The target is bS16, a protein of the small ribosomal subunit, from Bacillota. The sequence used here may cover just one domain of it.

Target sequence: MAVKIRLKRMGAKKQPYYRIVVADERTARDGKSIALLGHYKPVGEKSVEIDAEKAKEWLNKGAKPTDTVAKLFKQNGITK

Starting binder, a nanobody (VHH): EVQVVESGGGLVQPGGSLRLSCAASGFNFNDKYSSVGWYRQAPGNQHERVAIIKYNGRTLYPDSVKGRFTISRDNAKNTGYLQMNSLKSEDTAVYYCATGRLKRGVLYFSYWGQGTQVTVSS

In silico complex, binder last:
């Protein structure tokens, strides 16, 4: 059983906005998350907002980012 | 190790002013891609970006605070500031400073303080 780091969609249909969350892999996409690591705003003033220290801690505990989150981490310079 | 510490929060009456400070260490504001941002979060709400200042001095504000809030930075002191004027009860929140870099038109904020409480109440 793995803890995952994934995007949780928020916001309106034409204004996508995402939370970057730690969740149990069995948790439904809309279910409760274990931790909030940040946000991704792909439109407007585009930003990736990640608590890098918290993200590194979860990676060191063995949390597995999805491919999309892994790309965001790489772009932010976040590694184990 | 990067550390970010906010200060200057408190209780203020509507119409009042506060100046928040954001002291950073381990992150160099003289880096030519550095950016500083202020965010806030009230209980039960999503966080809101309330000010950004880029290395080149360009600032960005949402309409909710435009004309009332002014972000600035003192690169020599490695410190950012948020001047908040004409405060309203809606401005009550924990305010967070973030530091990071602008890369190819995208703001990457990686380092965050623990927040300072601002309460606007009569």
């Amino acid at each position: 059983m793995a803890v995952k780091i994934r995007l949780k969609r928020m916001g309106a249909k034409k204004q996508p906005y995402y939370r970057i969350v730690v969740a149990d892999e069995r948790t439904a996409r809309d279910g409760k998350s274990i931790a909030l690591l940040g946000h991704y705003k792909p439109v407007g003033e585009k930003s990736v907002e990640i608590d890098a220290e918290k993200a590194k801690e979860w990676l060191n505990k063995g949390a597995k980012p999805t491919d999309t989150v892994a790309k965001l981490f790489k772009q932010n310079g976040i590694t184990k | 190790e990067v550390q970010v510490v906010e200060s200057g929060g408190g209780l203020v009456q509507p119409g009042g002013s506060l100046r928040l400070s954001c002291a950073a260490s381990g992150f160099n504001f003289n880096d030519k891609y550095s950016s500083v941002g202020w965010y806030r979060q009230a209980p039960g709400n999503q966080h809101e970006r309330v000010a950004i200042i880029k290395y080149n001095g360009r600032t960005l504000y949402p309409d909710s605070v435009k004309g009332r809030f002014t972000i600035s930075r003192d690169n020599a002191k490695n410190t950012g500031y948020l001047q908040m004027n004409s405060l309203k009860s809606e401005d009550t929140a924990v305010y967070y400073c973030a530091t990071g870099r602008l890369k190819r038109g995208v703001l990457y904020f990686s380092y965050w303080g623990q927040g300072t409480q601002v309460t606007v109440s009569s």

The site centers on the target's strand from S47 to I50, with the acidic E49 in its midst. Around it lie H39 in another strand, the loop residues E45, K46 and D51, and the helical residues A52, E53, Q75 and N76. Residues are numbered sequentially along each chain, not by an antibody scheme.

In the starting design, the binder's CDR3 loop runs alongside the central strand and forms backbone hydrogen bonds with it, while framework residues Y39, H47, R49 and W112 gather around the target's E49. All structures and effects on binding described here come from a prediction model, not from experiments. Each round makes one or more substitutions in the baseline, the best design so far, and is judged against it.

## Round 1: L107S

What happens when a small, polar serine replaces leucine in CDR3? L107S is predicted to diminish binding sharply. In the baseline, L107 forms backbone hydrogen bonds with the target's K46 and V48 and rests against S47. The variant cannot be placed reliably on the target. Serine has the same backbone groups, so the leucine side chain may help hold this pairing in place.

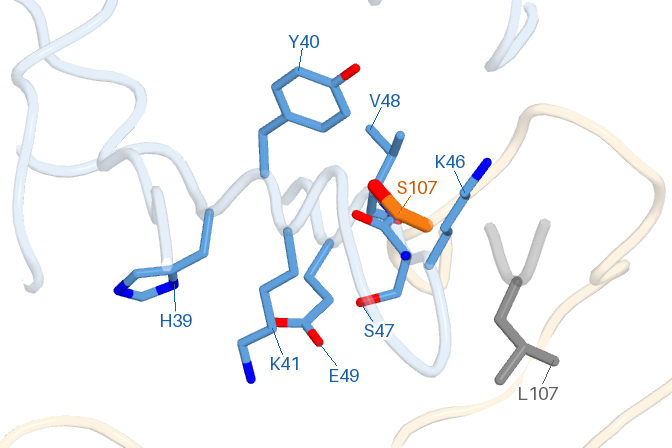
L107S is laid onto the baseline pose near target K46, S47 and V48, with the old side chain in gray, the new one in orange and target residues in blue. Dashes in these pictures mark polar contacts in a single prediction; the text goes by what most predictions agree on, which may be fewer bonds.

## Round 2: L107F, Y108I and Y111L

How does CDR3 respond to a different arrangement of aromatic and aliphatic side chains? Together, L107F, Y108I and Y111L rank far worse. Besides L107, this alters Y108, which lies against the target's V48, Q75 and N76, and Y111, which only grazes I50 and A52. No dependable complex emerges, and the damage cannot be assigned to any single substitution.

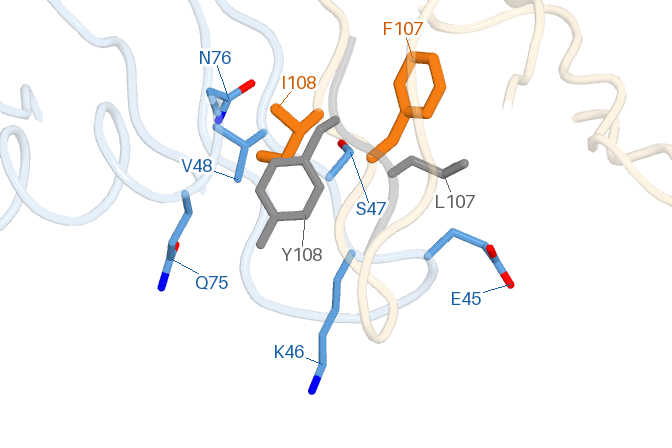
L107F and Y108I are overlaid on the baseline pose beside target E45 to V48, Q75 and N76.

## Round 3: L107G

What if binder position 107 has no side chain at all? L107G is computed to be strongly unfavorable. Glycine cannot reproduce leucine's side-chain packing against the target's S47, and the variant's position on the target is uncertain. Added flexibility may also make the backbone pairing harder to maintain.

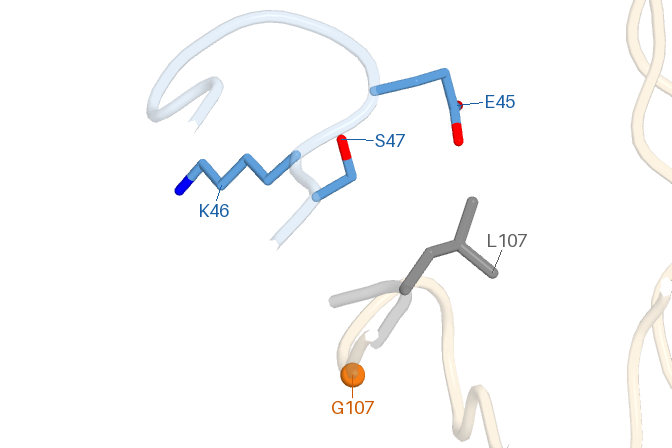
L107G is superimposed on the baseline pose next to target E45, K46 and S47.

## Round 4: N56R

Does a positive charge in CDR2 make a difference? With N56R, predicted affinity stays about level. Neither the asparagine nor the longer arginine keeps up a contact with the target, which fits the result. The substitution is not kept.

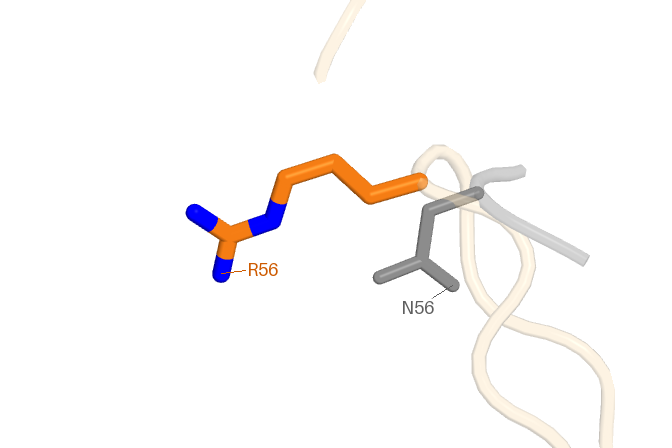
N56R is shown with no target residue near enough to draw.

## Round 5: V106E, Y108W and S110V

What comes of putting an acid, a larger ring and a branched side chain into CDR3? Predicted affinity falls steeply with V106E, Y108W and S110V. In the baseline, V106 touches the target's K46 and S47, and Y108 lies between the target's strand and helix. Binder S110 hydrogen-bonds to target N76 and, backbone to backbone, to A52. Valine lacks serine's hydroxyl, but without a trustworthy pose that is only one possible cause.

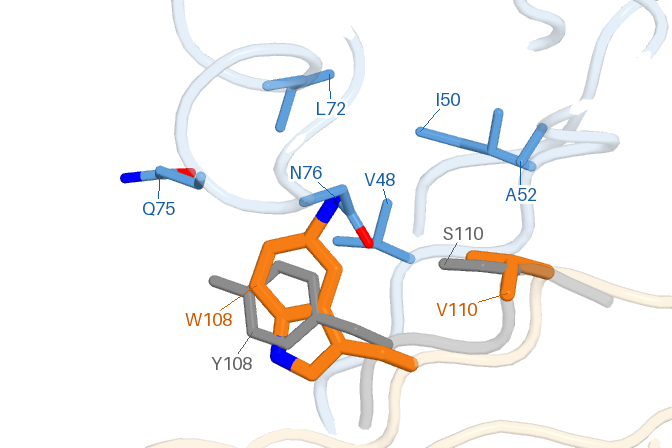
Y108W and S110V appear among target V48, I50, A52, L72, Q75 and N76.

## Round 6: V106L, Y108H and F109M

How do leucine, histidine and methionine fare along the same CDR3 stretch? The combination of V106L, Y108H and F109M ranks worse. All the original residues lie against the target, with F109 covering E49 and pairing with the backbone of V48 and I50. The model is unsure where the variant sits, so the contacts cannot show which substitution is responsible.

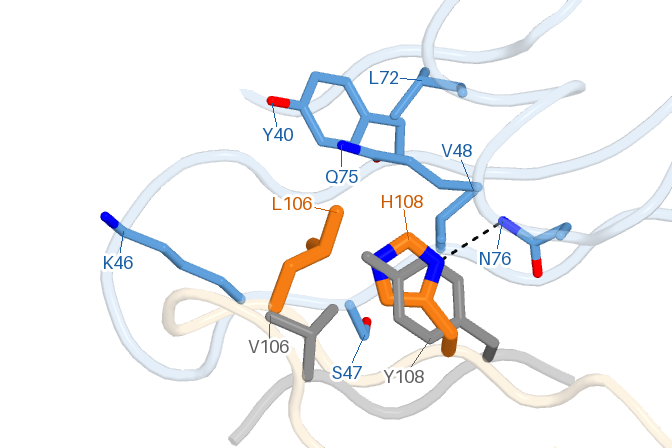
V106L and Y108H are seen with target residues including K46, S47, V48, Q75 and N76.

## Round 7: L60K, V106E and F109I

What do new charges in CDR2 and CDR3 do when combined with an isoleucine? L60K, V106E and F109I together are predicted to diminish binding greatly. Before the change, binder L60 touches target E45, V106 touches K46 and S47, and F109 touches E49. Afterward there is no reliable arrangement to inspect, and the individual effects cannot be separated.

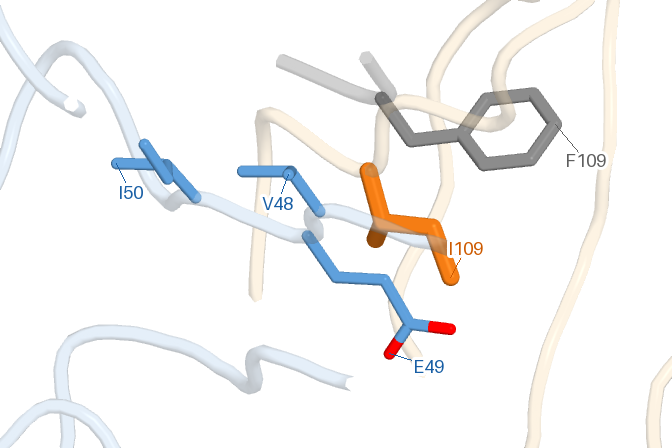
F109I is shown beside target V48, E49 and I50.

## Round 8: L107R, S110M and Y111W

What is the effect of more bulk in CDR3? The variant with L107R, S110M and Y111W ranks far worse. It replaces the leucine beside target S47, the serine bonded to N76 and the tyrosine skimming I50 and A52, and it finds no convincing placement. Earlier rounds make the loss of L107 a plausible contributor. The starting design is still the baseline.

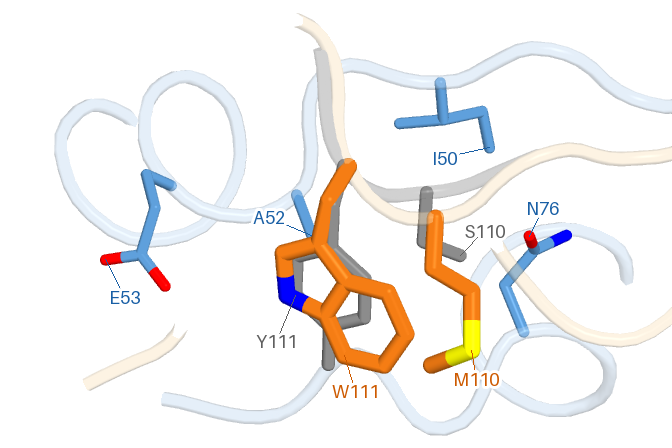
S110M and Y111W are laid onto the baseline pose near target I50, A52, E53 and N76.

## Round 9: F109I

What does isoleucine at CDR3 position 109 do by itself? F109I is predicted to boost binding and enters the baseline. Like phenylalanine, isoleucine pairs with the backbone of the target's V48 and I50 and lies against E49. Elsewhere, contacts are actually lost: binder L60 leaves target E45, K103 drops its hydrogen bond to the Q75 backbone, and W112 no longer rests on E49.

The contacts therefore do not explain the gain. One possibility is that isoleucine, which branches at its beta carbon, favors the extended backbone needed for strand pairing.

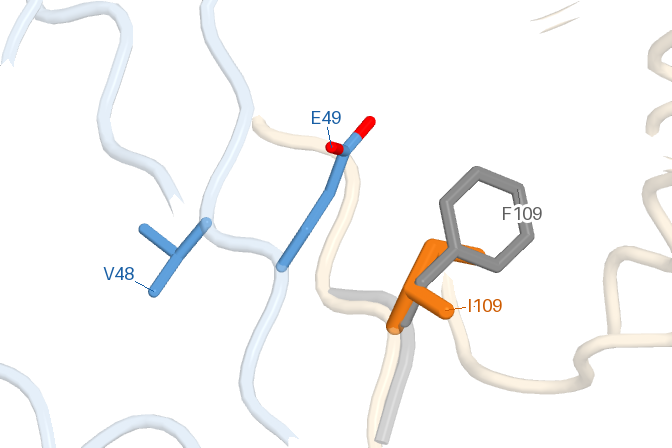
F109I is drawn next to target V48 and E49.

## Round 10: L107D

How does an aspartate in CDR3 fare near the target's K46? Predicted affinity falls with L107D. The backbone hydrogen bonds to target K46 and V48 survive, but the packing against S47 goes, and no salt bridge to K46 appears. Binder R49 also loses its salt bridge to target E49. Binder W112 trades contact with D51 for E49, and K103 regains its bond to the Q75 backbone. As with serine and glycine, the missing nonpolar bulk of leucine seems to matter, and L107 stays.

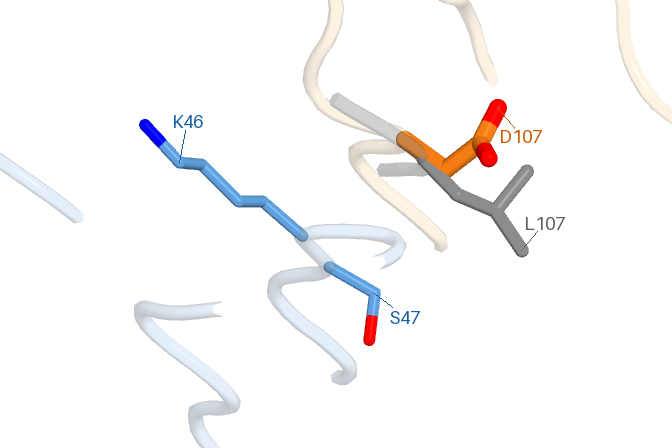
L107D is shown with target K46 and S47.

## Round 11: N56R

Does arginine in CDR2 behave differently now that the baseline has I109? N56R again leaves the ranking essentially unchanged. Position 56 still has no lasting contact with the target in either form, and the baseline keeps its asparagine.

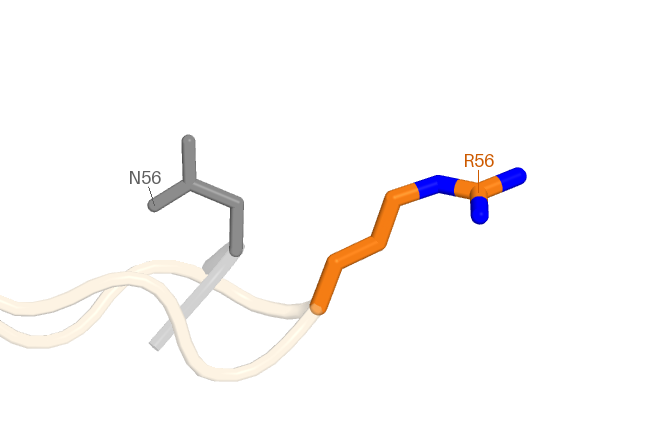
N56R appears without target residues, as none is close enough.

## Round 12: R101K

What follows from exchanging one basic residue for another in CDR3? R101K is computed to be roughly neutral and is not carried forward. Although it belongs to the main contact loop, neither side chain engages the target consistently, and the charge is preserved.

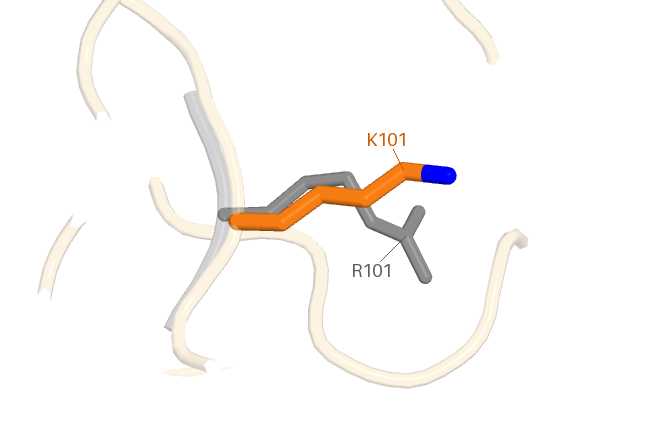
R101K is pictured with no target residue within drawing range.

## Round 13: S35V

What happens when a serine in CDR1 becomes valine? Predicted affinity rises with S35V, which joins F109I in the baseline. Neither residue makes a stable contact with the target, so the interface offers no direct explanation. Valine might improve the nanobody's own packing or support its loops, but that is conjecture.

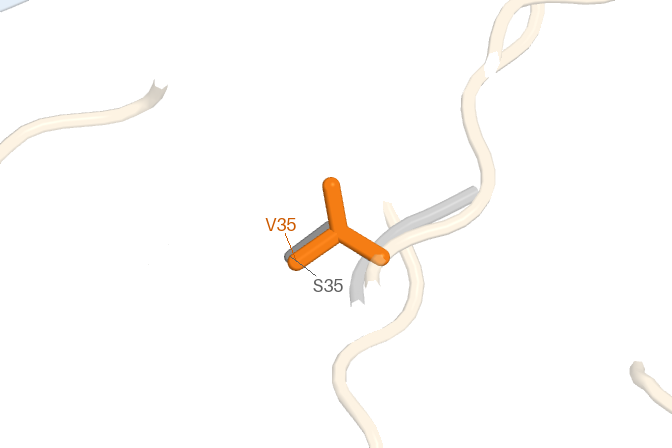
S35V is shown in close-up, with the target too distant to draw.

## Round 14: K54S, N56R and L60K

How does redistributing positive charge across CDR2 affect the design? K54S, N56R and L60K together are computed to be favorable, and all three are carried forward. In the preceding baseline L60 has no persistent target contact, whereas K60 forms a salt bridge with the target's E45. Positions 54 and 56 remain out of steady contact.

A long, positive lysine suits that acidic loop residue, making the bridge a likely explanation, though no variant isolates L60K. Both L60K and F109I have now appeared in improved designs, which casts suspicion on V106E in round 7 without proving the case.

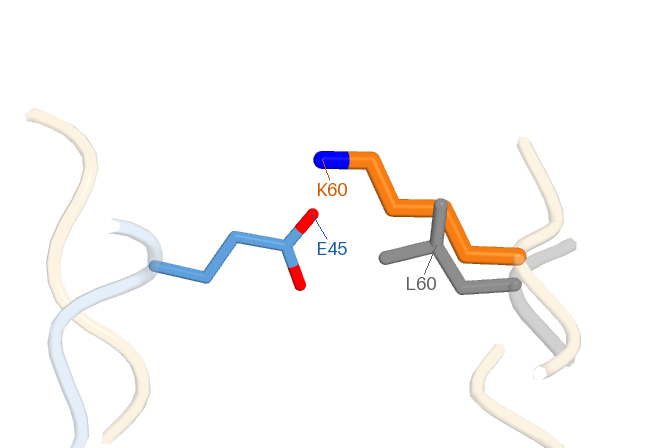
L60K is drawn with target E45.

## Round 15: Y108W

What does a larger aromatic ring do at CDR3 position 108? Y108W ranks worse, so tyrosine stays. Tryptophan keeps the contacts with the target's V48, Q75 and N76 and also reaches L72, but binder S110 loses a hydrogen bond it has in the baseline to the backbone of target N76. The bigger ring may disturb the neighboring fit by more than its extra packing repays.

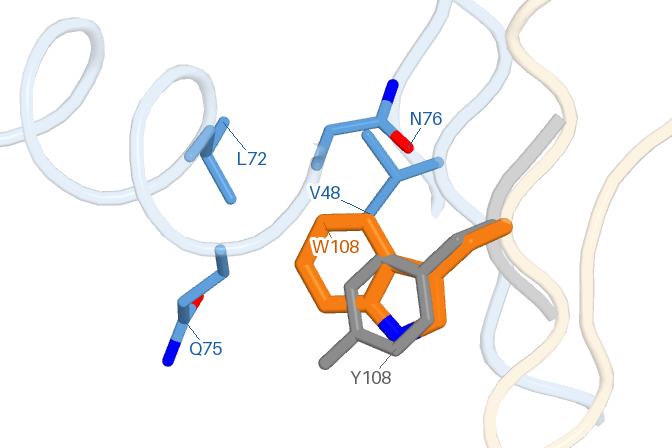
Y108W is shown among target V48, L72, Q75 and N76.

## Round 16: Y108T

And what about a small side chain at the same position? Y108T is predicted to diminish binding severely. Threonine has a hydroxyl but lacks the ring that spans the target's V48, Q75 and N76, and the model cannot settle on a bound arrangement. Taken with tryptophan, this suggests that tyrosine's size and shape suit the space.

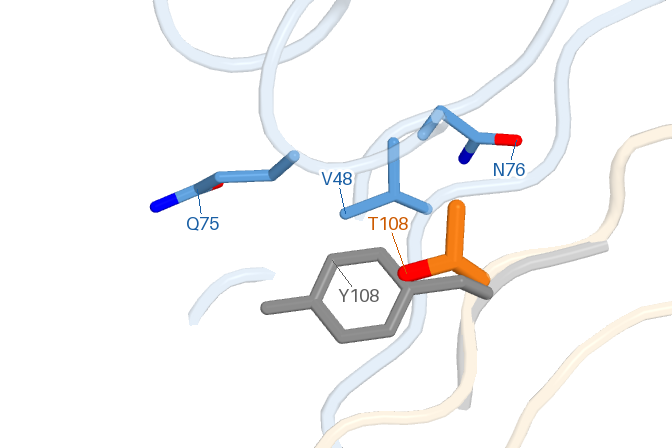
Y108T is overlaid on the baseline pose by target V48, Q75 and N76.

## Round 17: Y108H, I109E and S110L

What results from changing three consecutive CDR3 residues? Y108H, I109E and S110L are computed to be highly unfavorable as a set. The baseline residues hold the target's strand and its helical residues A52, Q75 and N76, while the variant has no well-defined placement. Glutamate could repel the target's E49, leucine lacks a hydroxyl to offer N76, and histidine has a smaller ring than tyrosine. Any of these might contribute.

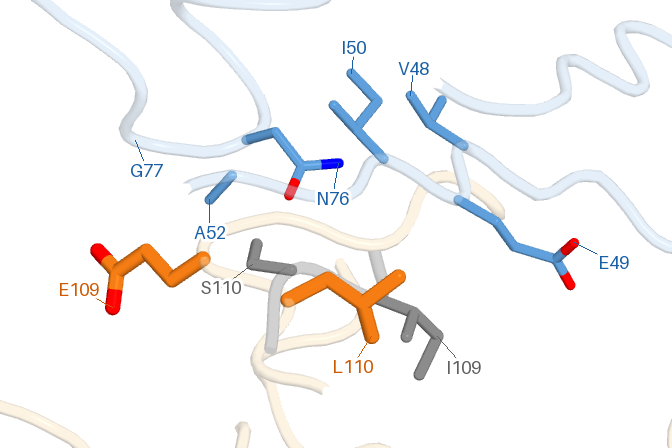
I109E and S110L are superimposed on the baseline pose near target V48, E49, I50, A52 and N76.

## Round 18: L107G

Does glycine at CDR3 position 107 act differently in the present baseline? Once more, predicted affinity falls sharply with L107G. Leucine still pairs with the backbone of target K46 and V48 and leans on S47, whereas the glycine variant cannot be positioned with confidence. The gains made elsewhere apparently do not make up for this side chain.

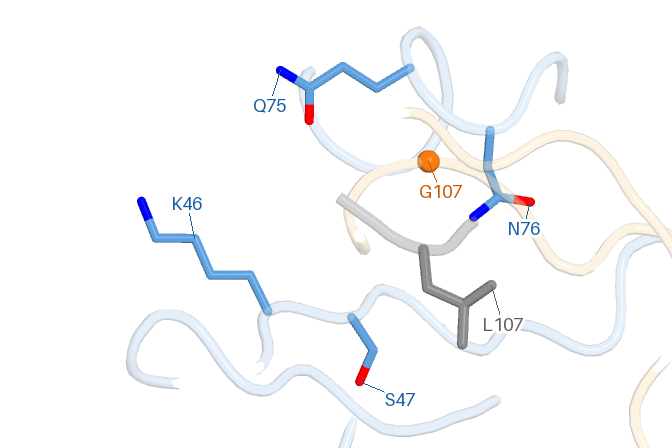
L107G is laid onto the baseline pose with target K46, S47, Q75 and N76.

## The best design and what the target wants

The best design of the series carries S35V, K54S, N56R, L60K and F109I. It ranks far better than the start, and its interface is predicted with moderate confidence.

Final sequence: EVQVVESGGGLVQPGGSLRLSCAASGFNFNDKYSVVGWYRQAPGNQHERVAIISYRGRTKYPDSVKGRFTISRDNAKNTGYLQMNSLKSEDTAVYYCATGRLKRGVLYISYWGQGTQVTVSS

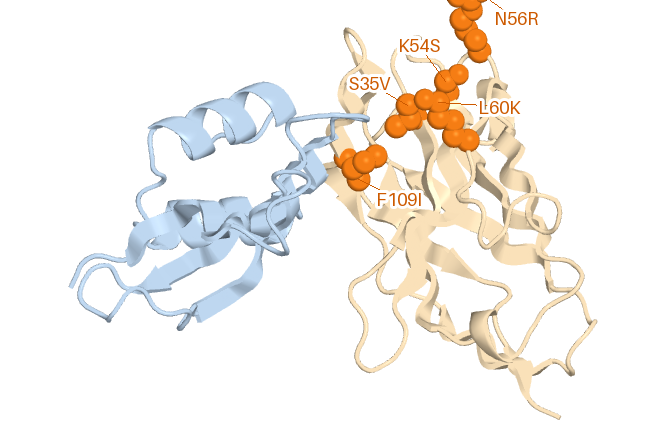
The whole final complex is shown with the target in pale blue, the binder in pale orange and the side chains that differ from the start as orange spheres.

Above all, the predictions favor a CDR3 that pairs its backbone with the target from K46 to A52. Along that stretch they prefer leucine at binder position 107 against target S47, tyrosine at 108 across V48, Q75 and N76, and isoleucine over phenylalanine at 109 beside E49. Binder V106 rests against target K46, and S110 hydrogen-bonds to N76. Both look worth keeping, although they are varied only in combinations.

Around this core, framework Y39, R49 and W112 meet the target's E49 with aromatic packing, hydrogen bonding and a positive charge, while binder H47 lies against target H39. None of these is varied, so their importance is inferred from contacts alone. The predictions also favor valine at binder position 35, away from the interface, and a CDR2 combination whose lysine at 60 reaches target E45.

They argue against glycine, serine or aspartate at binder position 107, and against either threonine or tryptophan at 108. They also discourage changing several CDR3 contact residues at once, since every such variant here ranks below its baseline.